# Nanobody substitutions against a DUF1064 domain-containing protein

The nanobody covers a patch of this DUF1064 domain-containing protein where beta strands lie beside the end of a helix and the loop that follows it. The patch offers aromatic and aliphatic side chains for packing, and backbone groups for hydrogen bonds. Every structure and binding effect described here is computed, and nothing has been measured.

Target sequence: MDGYTFDSLSEARRYGELKIEELAGNISALKVHPRFCLDVNGVHVCDYEADFTYCRNGRFVVEDVKSTATVTRLYRVKKKLMLAVLGITIQEVYGT

Starting nanobody: EVQLVESGGGLVQAGGSLRLSCVASGINPNLYAAAWYRQPPGNERDWVATIANGNTFYADSVKGRFTVSRDNAKNTLYLQMNSLEPEDTATYYCWDQARRIWGQGTLVTVSS

Folding the sequences together gives this model.
């Protein structure tokens, strides 16, 4: 879809929704699969790959499309690191 | 406690350039995750650019014209603004994402 490979049908559907919102002017600066390096005191701990980033209502948003199967222990750790290291609260969107 | 001080704002003609600086001071004043926002006269504060550890993100309206960067040795966040337009007129604020702290702002006025 637009040259991207999505990890699930829910993620692909969300991309379609966001693309429509971008065309309508409701969001901007849509990126797919942006990666965040999570380093602590110069030591690389892990990477987190968000599903999307964009601007909505003048605010930078980092989004992850979730289901019960994708809220793993590893994801929960990365979510905490995103908040603790970068101050970023991930917007979780649950797919249908 | 970290404090942020922006500088480099001023009056510039359309097509011109400015470089804004945001100096962080205090205890452990690193700016690993930081951003620039701007507030045009009479409007809400809008996102301009974010730097998160080394990754950079830009609003569509500034992409290709503005560059965010960081000098870790000086604990300074920069915004290089090129090809300025009157619509870029705003008070520009530095945002420390990790600590959720704003600077005081620096005014940029772009005349036509």
């Amino acid at each position: 879809m637009d040259g991207y490979t999505f990890d699930s049908l829910s993620e692909a559907r969300r991309y379609g929704e966001l693309k429509i919102e971008e065309l309508a002017g409701n969001i901007s600066a849509l990126k797919v699969h942006p990666r965040f390096c999570l380093d602590v005191n110069g030591v690389h701990v892990c990477d987190y790959e968000a599903d999307f980033t964009y601007c909505r209502n003048g605010r930078f948003v980092v989004e992850d499309v979730k289901s019960t199967a994708t809220v793993t222990r590893l994801y929960r750790v990365k979510k905490k690191l995103m908040l603790a290291v970068l101050g970023i609260t991930i917007q979780e969107v649950y797919g249908t | 406690e970290v404090q942020l001080v922006e500088s480099g704002g001023g009056l510039v003609q359309a097509g011109g350039s400015l470089r804004l600086s945001c100096v962080a001071s205090g205890i452990n004043p690193n700016l690993y995750a930081a951003a620039w926002y701007r507030q045009p006269p009479g409007n809400e504060r809008d996102w301009v650019a974010t730097i998160a550890n080394g990754n950079t993100f830009y609003a569509d309206s500034v992409k290709g014209r503005f560059t965010v960067s960081r000098d870790n040795a000086k604990n300074t966040l920069y915004l290089q603004m090129n090809s300025l337009e009157p619509e870029d007129t705003a008070t520009y604020y530095c945002w420390d994402q990790a600590r959720r702290i704003w600077g005081q702002g620096t005014l940029v006025t772009v005349s036509s």

Residues are numbered sequentially along each chain, not by an antibody scheme. In the starting model, the binder's second variable loop, CDR2, lies against target Lys31, Pro34, Phe36 and Phe60, with framework Trp47 alongside. CDR1 meets target Leu86 at the helix end, and CDR3 reaches target Gly87 to Thr89. Each mutant is made from, and compared with, the best design so far, called the parent.

## Alanine 98 to arginine

Binder Ala98, in CDR3, only grazes target Val85, Leu86 and Gly87. With arginine the modelled interface improves, and this mutant becomes the parent. Arg98 rests against target Val85, which suggests that its long side chain spans a gap that a methyl group cannot.

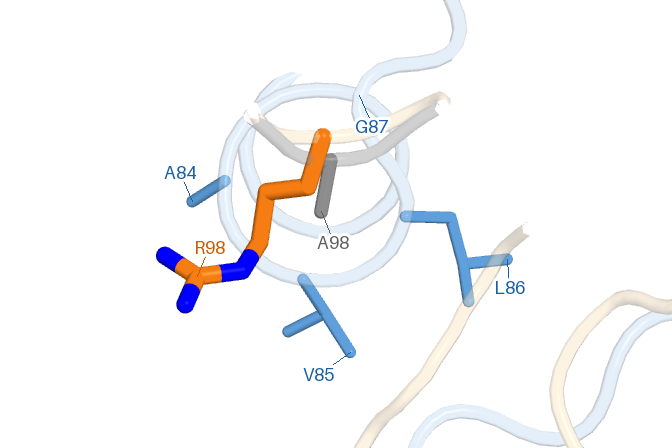
Alanine 98 to arginine, with the old side chain gray, the new one orange, and target Ala84 to Gly87 blue. Only one of the repeated predictions is pictured each time, with dashes for its possible hydrogen bonds; some don't hold up in repeat predictions, and the text doesn't count them.

## Phenylalanine 57 to tyrosine

Binder Phe57, in CDR2, sits among target Lys31, Pro34, Phe36 and Phe60. Predicted affinity is much lower with tyrosine, and the mutant cannot be placed reliably on the target. The added hydroxyl may be costly in these largely nonpolar surroundings, but there are no dependable contacts to confirm that.

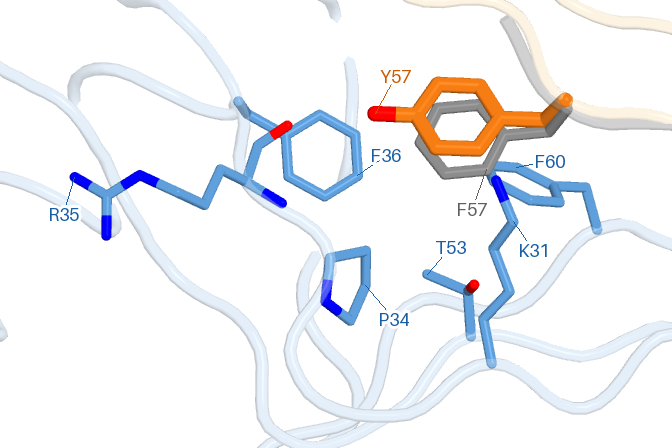
Phenylalanine 57 to tyrosine, laid onto the parent's pose beside target Lys31, Pro34, Phe36 and Phe60.

## Alanine 33 to aspartate

In CDR1, binder Ala33 lies against target Leu86. The modelled interface deteriorates sharply, and no trustworthy arrangement of the complex emerges. A plausible cause is that a carboxylate next to leucine must shed water without gaining a charged partner.

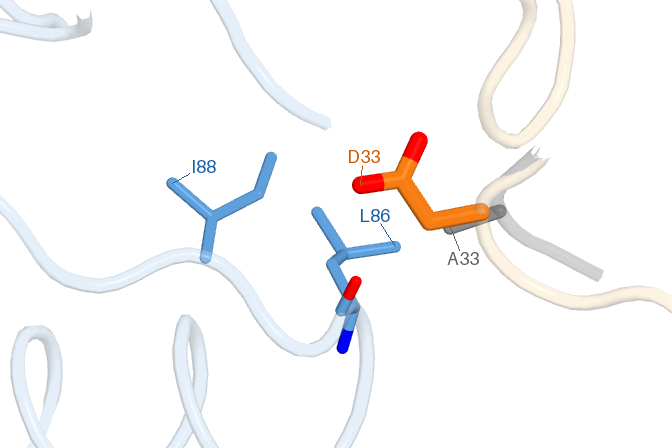
Alanine 33 to aspartate, laid onto the parent's pose beside target Leu86 and Ile88.

## Leucine 31 to arginine and phenylalanine 57 to valine

Binder Leu31, in CDR1, has no consistent partner, while Phe57 touches target Lys31, Pro34, Phe36 and Phe60. This pair gives far lower predicted affinity and leaves the binder's position uncertain. Trading a broad ring for a short branched side chain is the likelier cause, although the arginine could contribute.

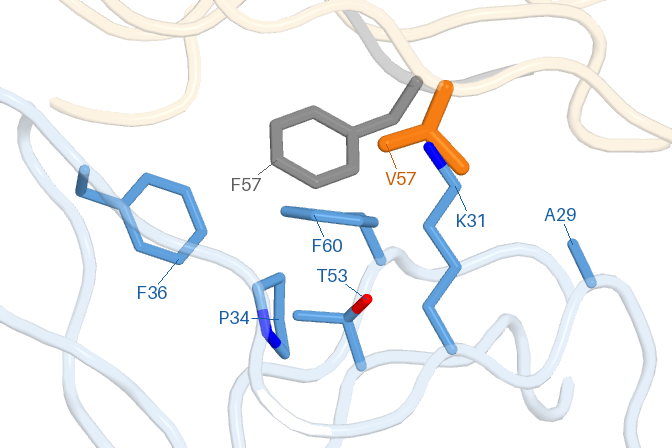
Phenylalanine 57 to valine, with target Lys31, Pro34, Phe36 and Phe60.

## Asparagine 53 to tyrosine and asparagine 55 to threonine

These CDR2 asparagines hydrogen-bond to a target strand, Asn53 to the backbone of Cys37 and Asn55 to that of Arg35. The modelled interface deteriorates when both are replaced. The binder adopts a different pose, with Tyr53 against target Phe60, Leu86 and Ile88 and bonded to the Leu86 backbone, and Thr55 bonded to target Lys31. These contacts apparently do not repay the loss of the original arrangement.

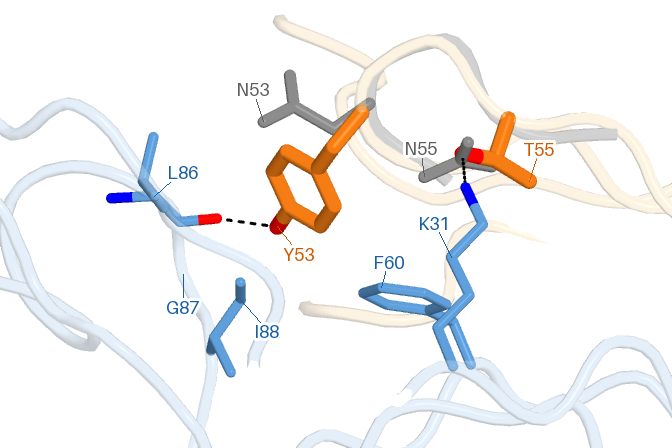
Asparagine 53 to tyrosine and asparagine 55 to threonine, with the parent laid onto the new pose near target Lys31, Phe60 and Leu86.

## Phenylalanine 57 to leucine and tyrosine 58 to asparagine

Binder Phe57 occupies the site around target Pro34 and Phe36, while its neighbor Tyr58 just brushes target Ala29. Predicted affinity is lower for the double mutant. Leu57 keeps target Lys31 and Phe60 but exchanges Pro34 and Phe36 for Ala29, Thr53 and Tyr54, and binder Trp47 loses target Phe60. Asn58 stays peripheral, so suspicion falls mainly on the leucine.

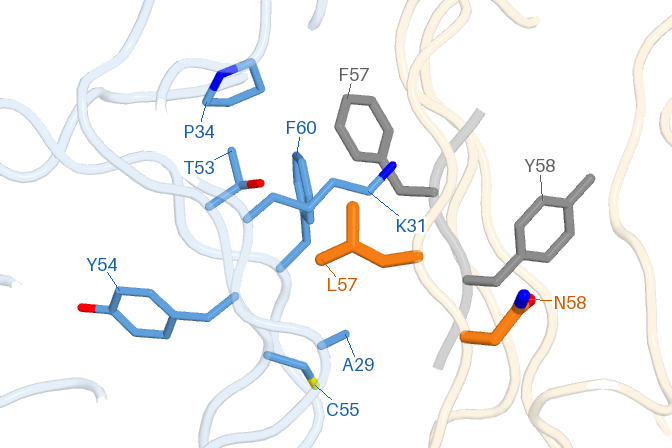
Phenylalanine 57 to leucine and tyrosine 58 to asparagine, with target Ala29, Lys31, Tyr54 and Phe60.

## Phenylalanine 57 to leucine

Here the binder ring that meets target Pro34 and Phe36 is replaced while Tyr58 stays. The modelled interface deteriorates again. The pose shifts, Leu57 loses both of those partners, and binder Ala52 loses target Phe36 and Leu86, despite new framework contacts with target Gly58. Leucine is thus harmful by itself, probably because it cannot reproduce the ring's flat shape.

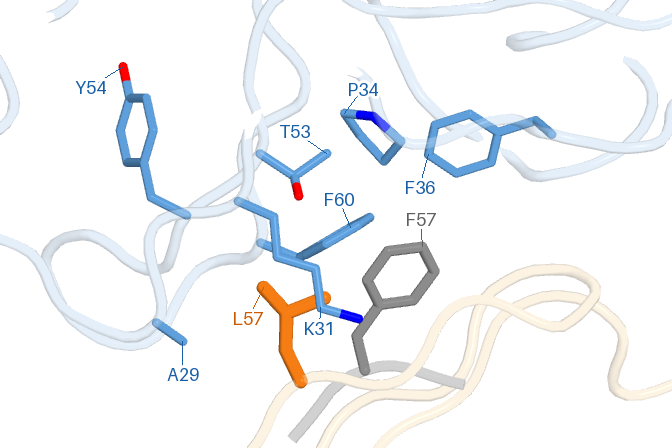
Phenylalanine 57 to leucine, with target Lys31, Pro34, Phe36, Tyr54 and Phe60.

## Alanine 33 to serine and asparagine 53 to serine

Binder Ala33 touches target Leu86, and Asn53 bonds to the backbone of target Cys37. Predicted affinity is much higher, and both serines join Arg98 in the parent. Ser33 keeps its packing and adds a hydrogen bond to the Leu86 backbone. Ser53 keeps its bond and also nestles against Cys37, while binder Tyr32 gains contact with target Val85 and Leu86. Small hydroxyl groups seem to allow bonding at close approach, though neither substitution can claim the gain alone.

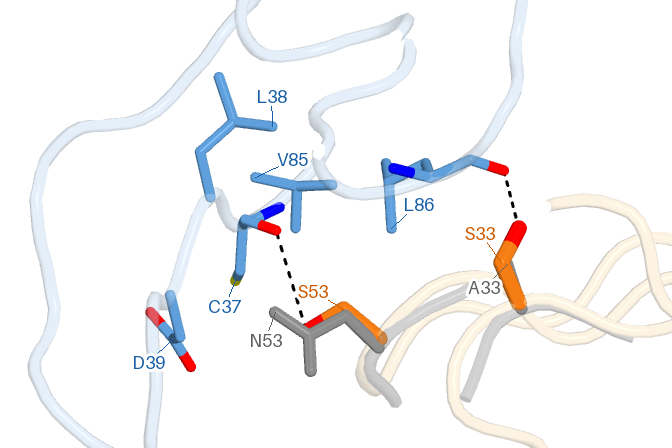
Alanine 33 to serine and asparagine 53 to serine, with target Cys37, Val85 and Leu86.

## Tyrosine 32 to tryptophan and phenylalanine 57 to isoleucine

Binder Tyr32, in CDR1, bonds to target Asp39 and leans on Val85 and Leu86, while Phe57 holds its usual site. A large deterioration of the modelled interface follows. Trp32 only rests against Asp39, Ile57 loses target Pro34 and Phe36, and binder Trp47 loses its backbone bond to target Gly58. Packing suffers in both loops, so either substitution may be responsible.

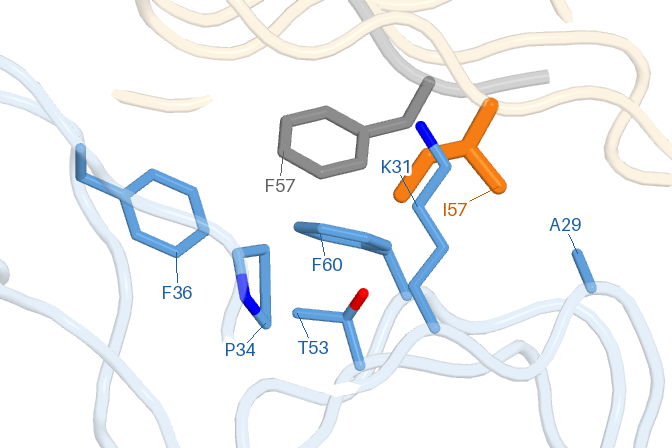
Phenylalanine 57 to isoleucine, with target Lys31, Pro34, Phe36 and Phe60.

## Tyrosine 32 to isoleucine and asparagine 55 to serine

In the parent, Tyr32 contacts target Asp39, Val85 and Leu86, and Asn55 bonds to the backbone of target Arg35. The modelled interface improves, so both substitutions are carried forward. Ser55 preserves the backbone bond, while Ile32 loses Asp39 and only skims Val85 and Leu86. The contacts do not explain this gain.

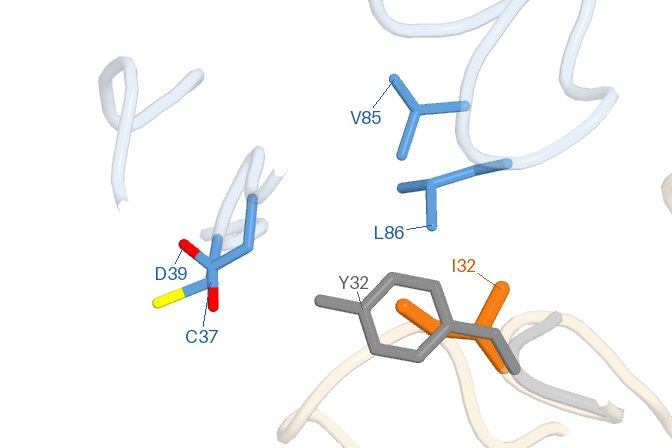
Tyrosine 32 to isoleucine, with target Cys37, Asp39, Val85 and Leu86.

## Alanine 52 to valine and phenylalanine 57 to tyrosine

Binder Ala52 and Phe57, both in CDR2, share target Phe36 as a partner. Enlarging the two leaves predicted affinity far lower. Tyr57 retains the ring's contacts and Val52 adds target Leu86 and Ile88, but binder Trp47, Ser55 and Asp60 lose their bonds to the target backbone. The extra bulk may wedge the surfaces apart.

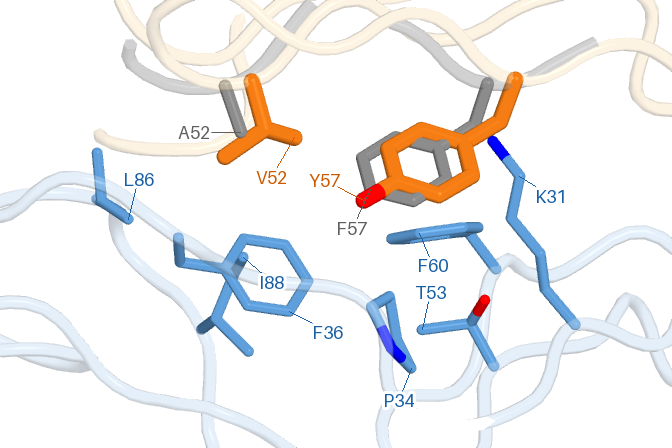
Alanine 52 to valine and phenylalanine 57 to tyrosine, with target Phe36, Phe60, Leu86 and Ile88.

## Serine 55 to tryptophan and phenylalanine 57 to tryptophan

Binder Ser55 bonds to the backbone of target Arg35, and Phe57 touches the flanking Pro34 and Phe36. The modelled interface deteriorates greatly. Trp55 makes no such bond and scarcely reaches Arg35, while Trp57 keeps only target Phe60. Two indole rings are probably more than this close-fitting loop can accommodate.

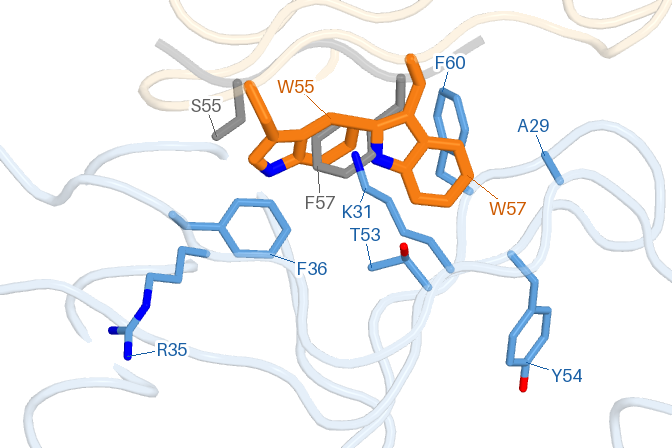
Serine 55 to tryptophan and phenylalanine 57 to tryptophan, with target Arg35, Phe36 and Phe60.

## Phenylalanine 57 to tyrosine in the current parent

Binder Phe57 still meets target Lys31, Pro34, Phe36 and Phe60, but its loop now carries Ser53 and Ser55. Predicted affinity is lower with tyrosine here too. The ring keeps its partners and Tyr57 gains a bond to the backbone of target Arg35, while binder Trp47 loses target Ala29. The new bond may not cover the cost of dehydrating the hydroxyl and making room for it.

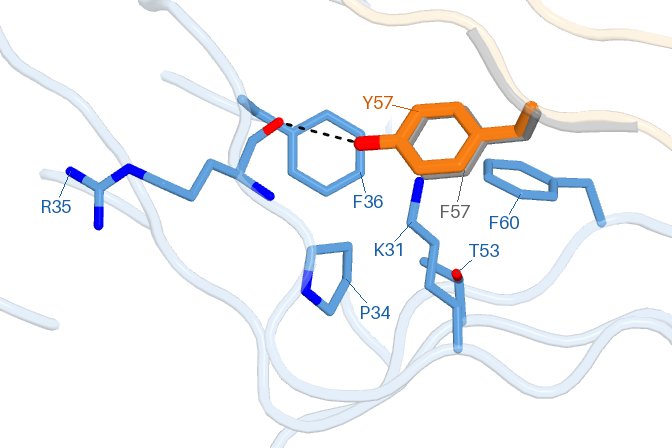
Phenylalanine 57 to tyrosine, with target Pro34, Arg35, Phe36 and Phe60.

## Threonine 56 to aspartate and tyrosine 58 to alanine

In CDR2, Thr56 makes glancing contact with target Lys31, as Tyr58 does with target Ala29. The modelled interface deteriorates. Both replacements remain just as marginal, so the contacts offer no explanation. An effect on the loop's own shape is possible.

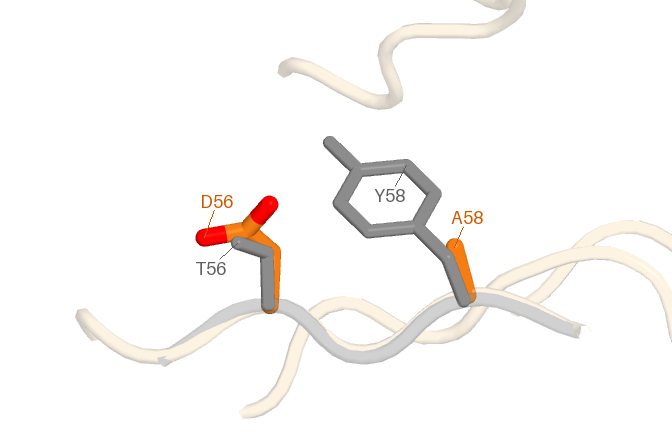
Threonine 56 to aspartate and tyrosine 58 to alanine, with no target residue near enough to draw.

## Phenylalanine 57 to glutamate

The partners of binder Phe57 include the positively charged target Lys31 as well as Pro34, Phe36 and Phe60. Glutamate gives much lower predicted affinity. It forms a salt bridge with Lys31 and still touches Phe60, but gives up Pro34 and Phe36. A charge pair appears to be a poor exchange for the ring's packing.

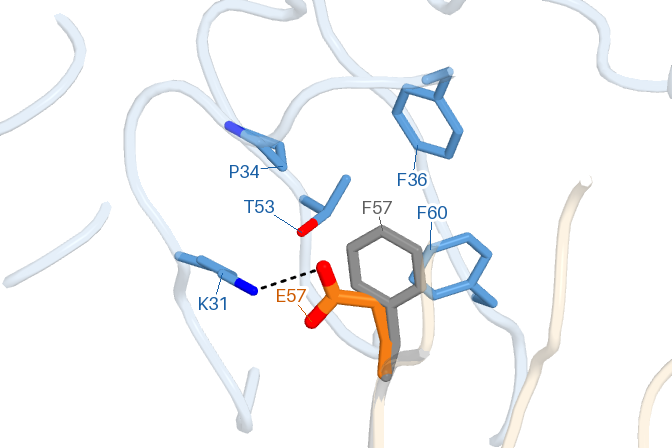
Phenylalanine 57 to glutamate, with target Lys31, Pro34, Phe36 and Phe60.

## Arginine 98 to glutamate

In this parent, Arg98 lies along target Val85 and Leu86 and bonds to the backbone of Ala84. Reversing the charge makes the modelled interface deteriorate severely, and Glu98 touches only target Gly87. The free carbonyls at a helix's C-terminal end generally favor a positive hydrogen-bond donor, which may explain why arginine outperforms both alanine and glutamate.

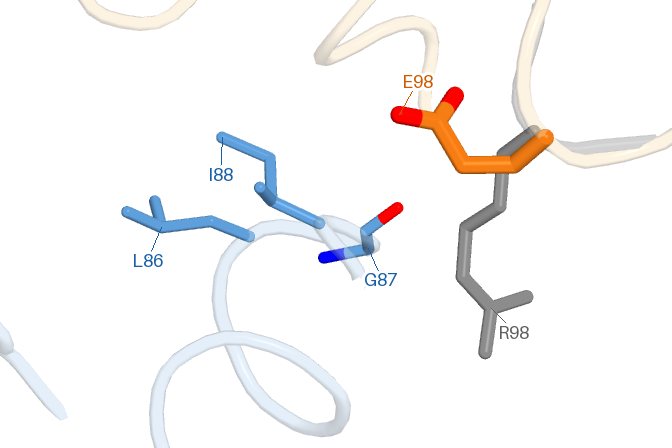
Arginine 98 to glutamate, with the parent laid onto the new pose near target Leu86, Gly87 and Ile88.

## Serine 33 to alanine and glutamine 97 to valine

Binder Ser33 bonds to the backbone of target Leu86, and Gln97, in CDR3, to that of Gly87. Predicted affinity comes out lower. Both new side chains still touch those residues, but neither can form a hydrogen bond. Losing one or both bonds is a likely cause.

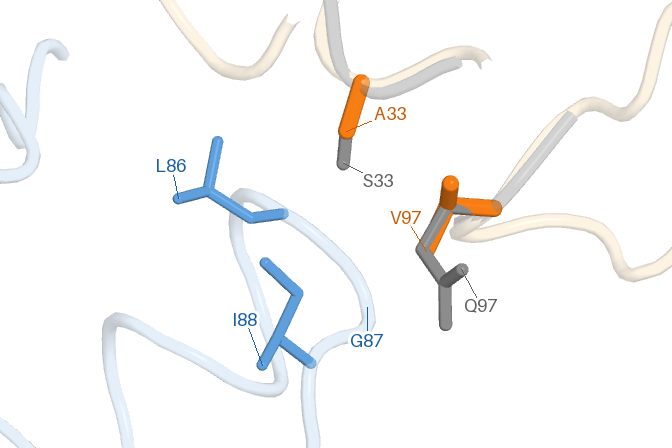
Serine 33 to alanine and glutamine 97 to valine, with target Leu86, Gly87 and Ile88.

## Alanine 52 to phenylalanine and phenylalanine 57 to serine

Binder Ala52 and Phe57 both touch target Phe36, and this mutant effectively moves the ring from position 57 to position 52. The modelled interface deteriorates markedly, with no reliable placement of the binder. The relocated ring may crowd position 52 while serine leaves the old site unfilled.

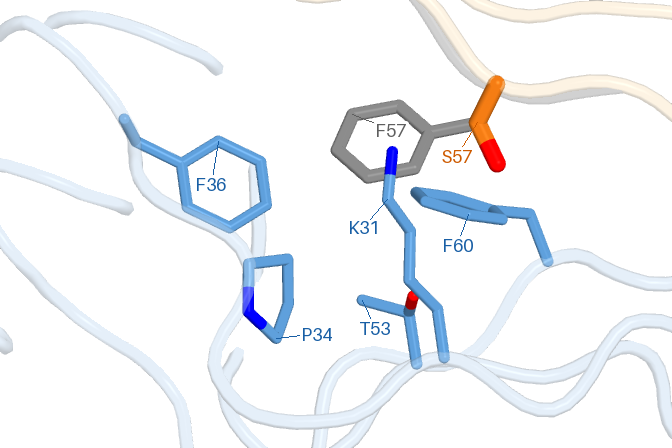
Phenylalanine 57 to serine, laid onto the parent's pose beside target Pro34, Phe36 and Phe60.

## Glutamine 97 to asparagine

Binder Gln97 rests on target Gly87 and bonds to its backbone. With the shorter amide, predicted affinity is essentially unchanged, and the parent is kept. Asn97 touches Gly87 without the bond, which suggests that this bond matters little. The earlier loss with Ala33 and Val97 may therefore reflect the missing serine hydroxyl or valine's own shape and chemistry.

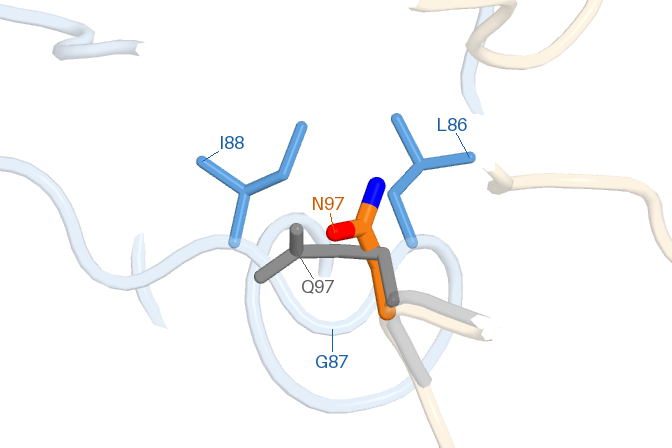
Glutamine 97 to asparagine, with target Leu86, Gly87 and Ile88.

## The resulting design

The best design combines tyrosine 32 to isoleucine, alanine 33 to serine, asparagine 53 to serine, asparagine 55 to serine and alanine 98 to arginine. Its predicted affinity is much higher than that of the starting nanobody, and its interface is modelled with confidence.

Final nanobody: EVQLVESGGGLVQAGGSLRLSCVASGINPNLISAAWYRQPPGNERDWVATIASGSTFYADSVKGRFTVSRDNAKNTLYLQMNSLEPEDTATYYCWDQRRRIWGQGTLVTVSS

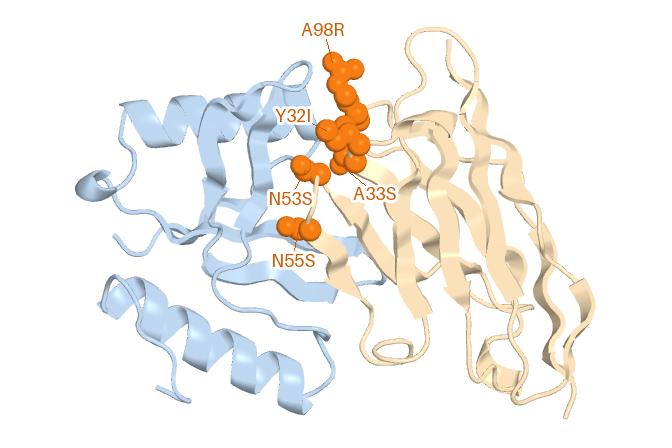
The final complex, with the target pale blue, the binder pale orange, and side chains that differ from the start as orange spheres.

## What this target wants from a binder

The predictions most consistently favor phenylalanine at binder position 57, against target Lys31, Pro34, Phe36 and Phe60. Every mutant that replaces it fares worse, including those with tyrosine, leucine or glutamate as the only change. Binder Trp47, Thr50 and Ala52 complete this nonpolar patch, although none is varied alone.

Around the patch, the models favor side chains that bond to the target's backbone: serines at binder positions 33, 53 and 55 for target Leu86, Cys37 and Arg35, and arginine at 98 for the helix end at Ala84. Only the arginine's benefit is shown in isolation, since the serines and Ile32 arrive in paired substitutions. Binder position 97 accepts either glutamine or asparagine.

The predictions disfavor acidic residues at binder positions 33, 57 and 98. They also argue against extra bulk at 52, 53 and 55, though only through double mutants. Overall, they favor a compact CDR2 that keeps its ring seated and its backbone bonds intact over one that gains new contacts at their expense.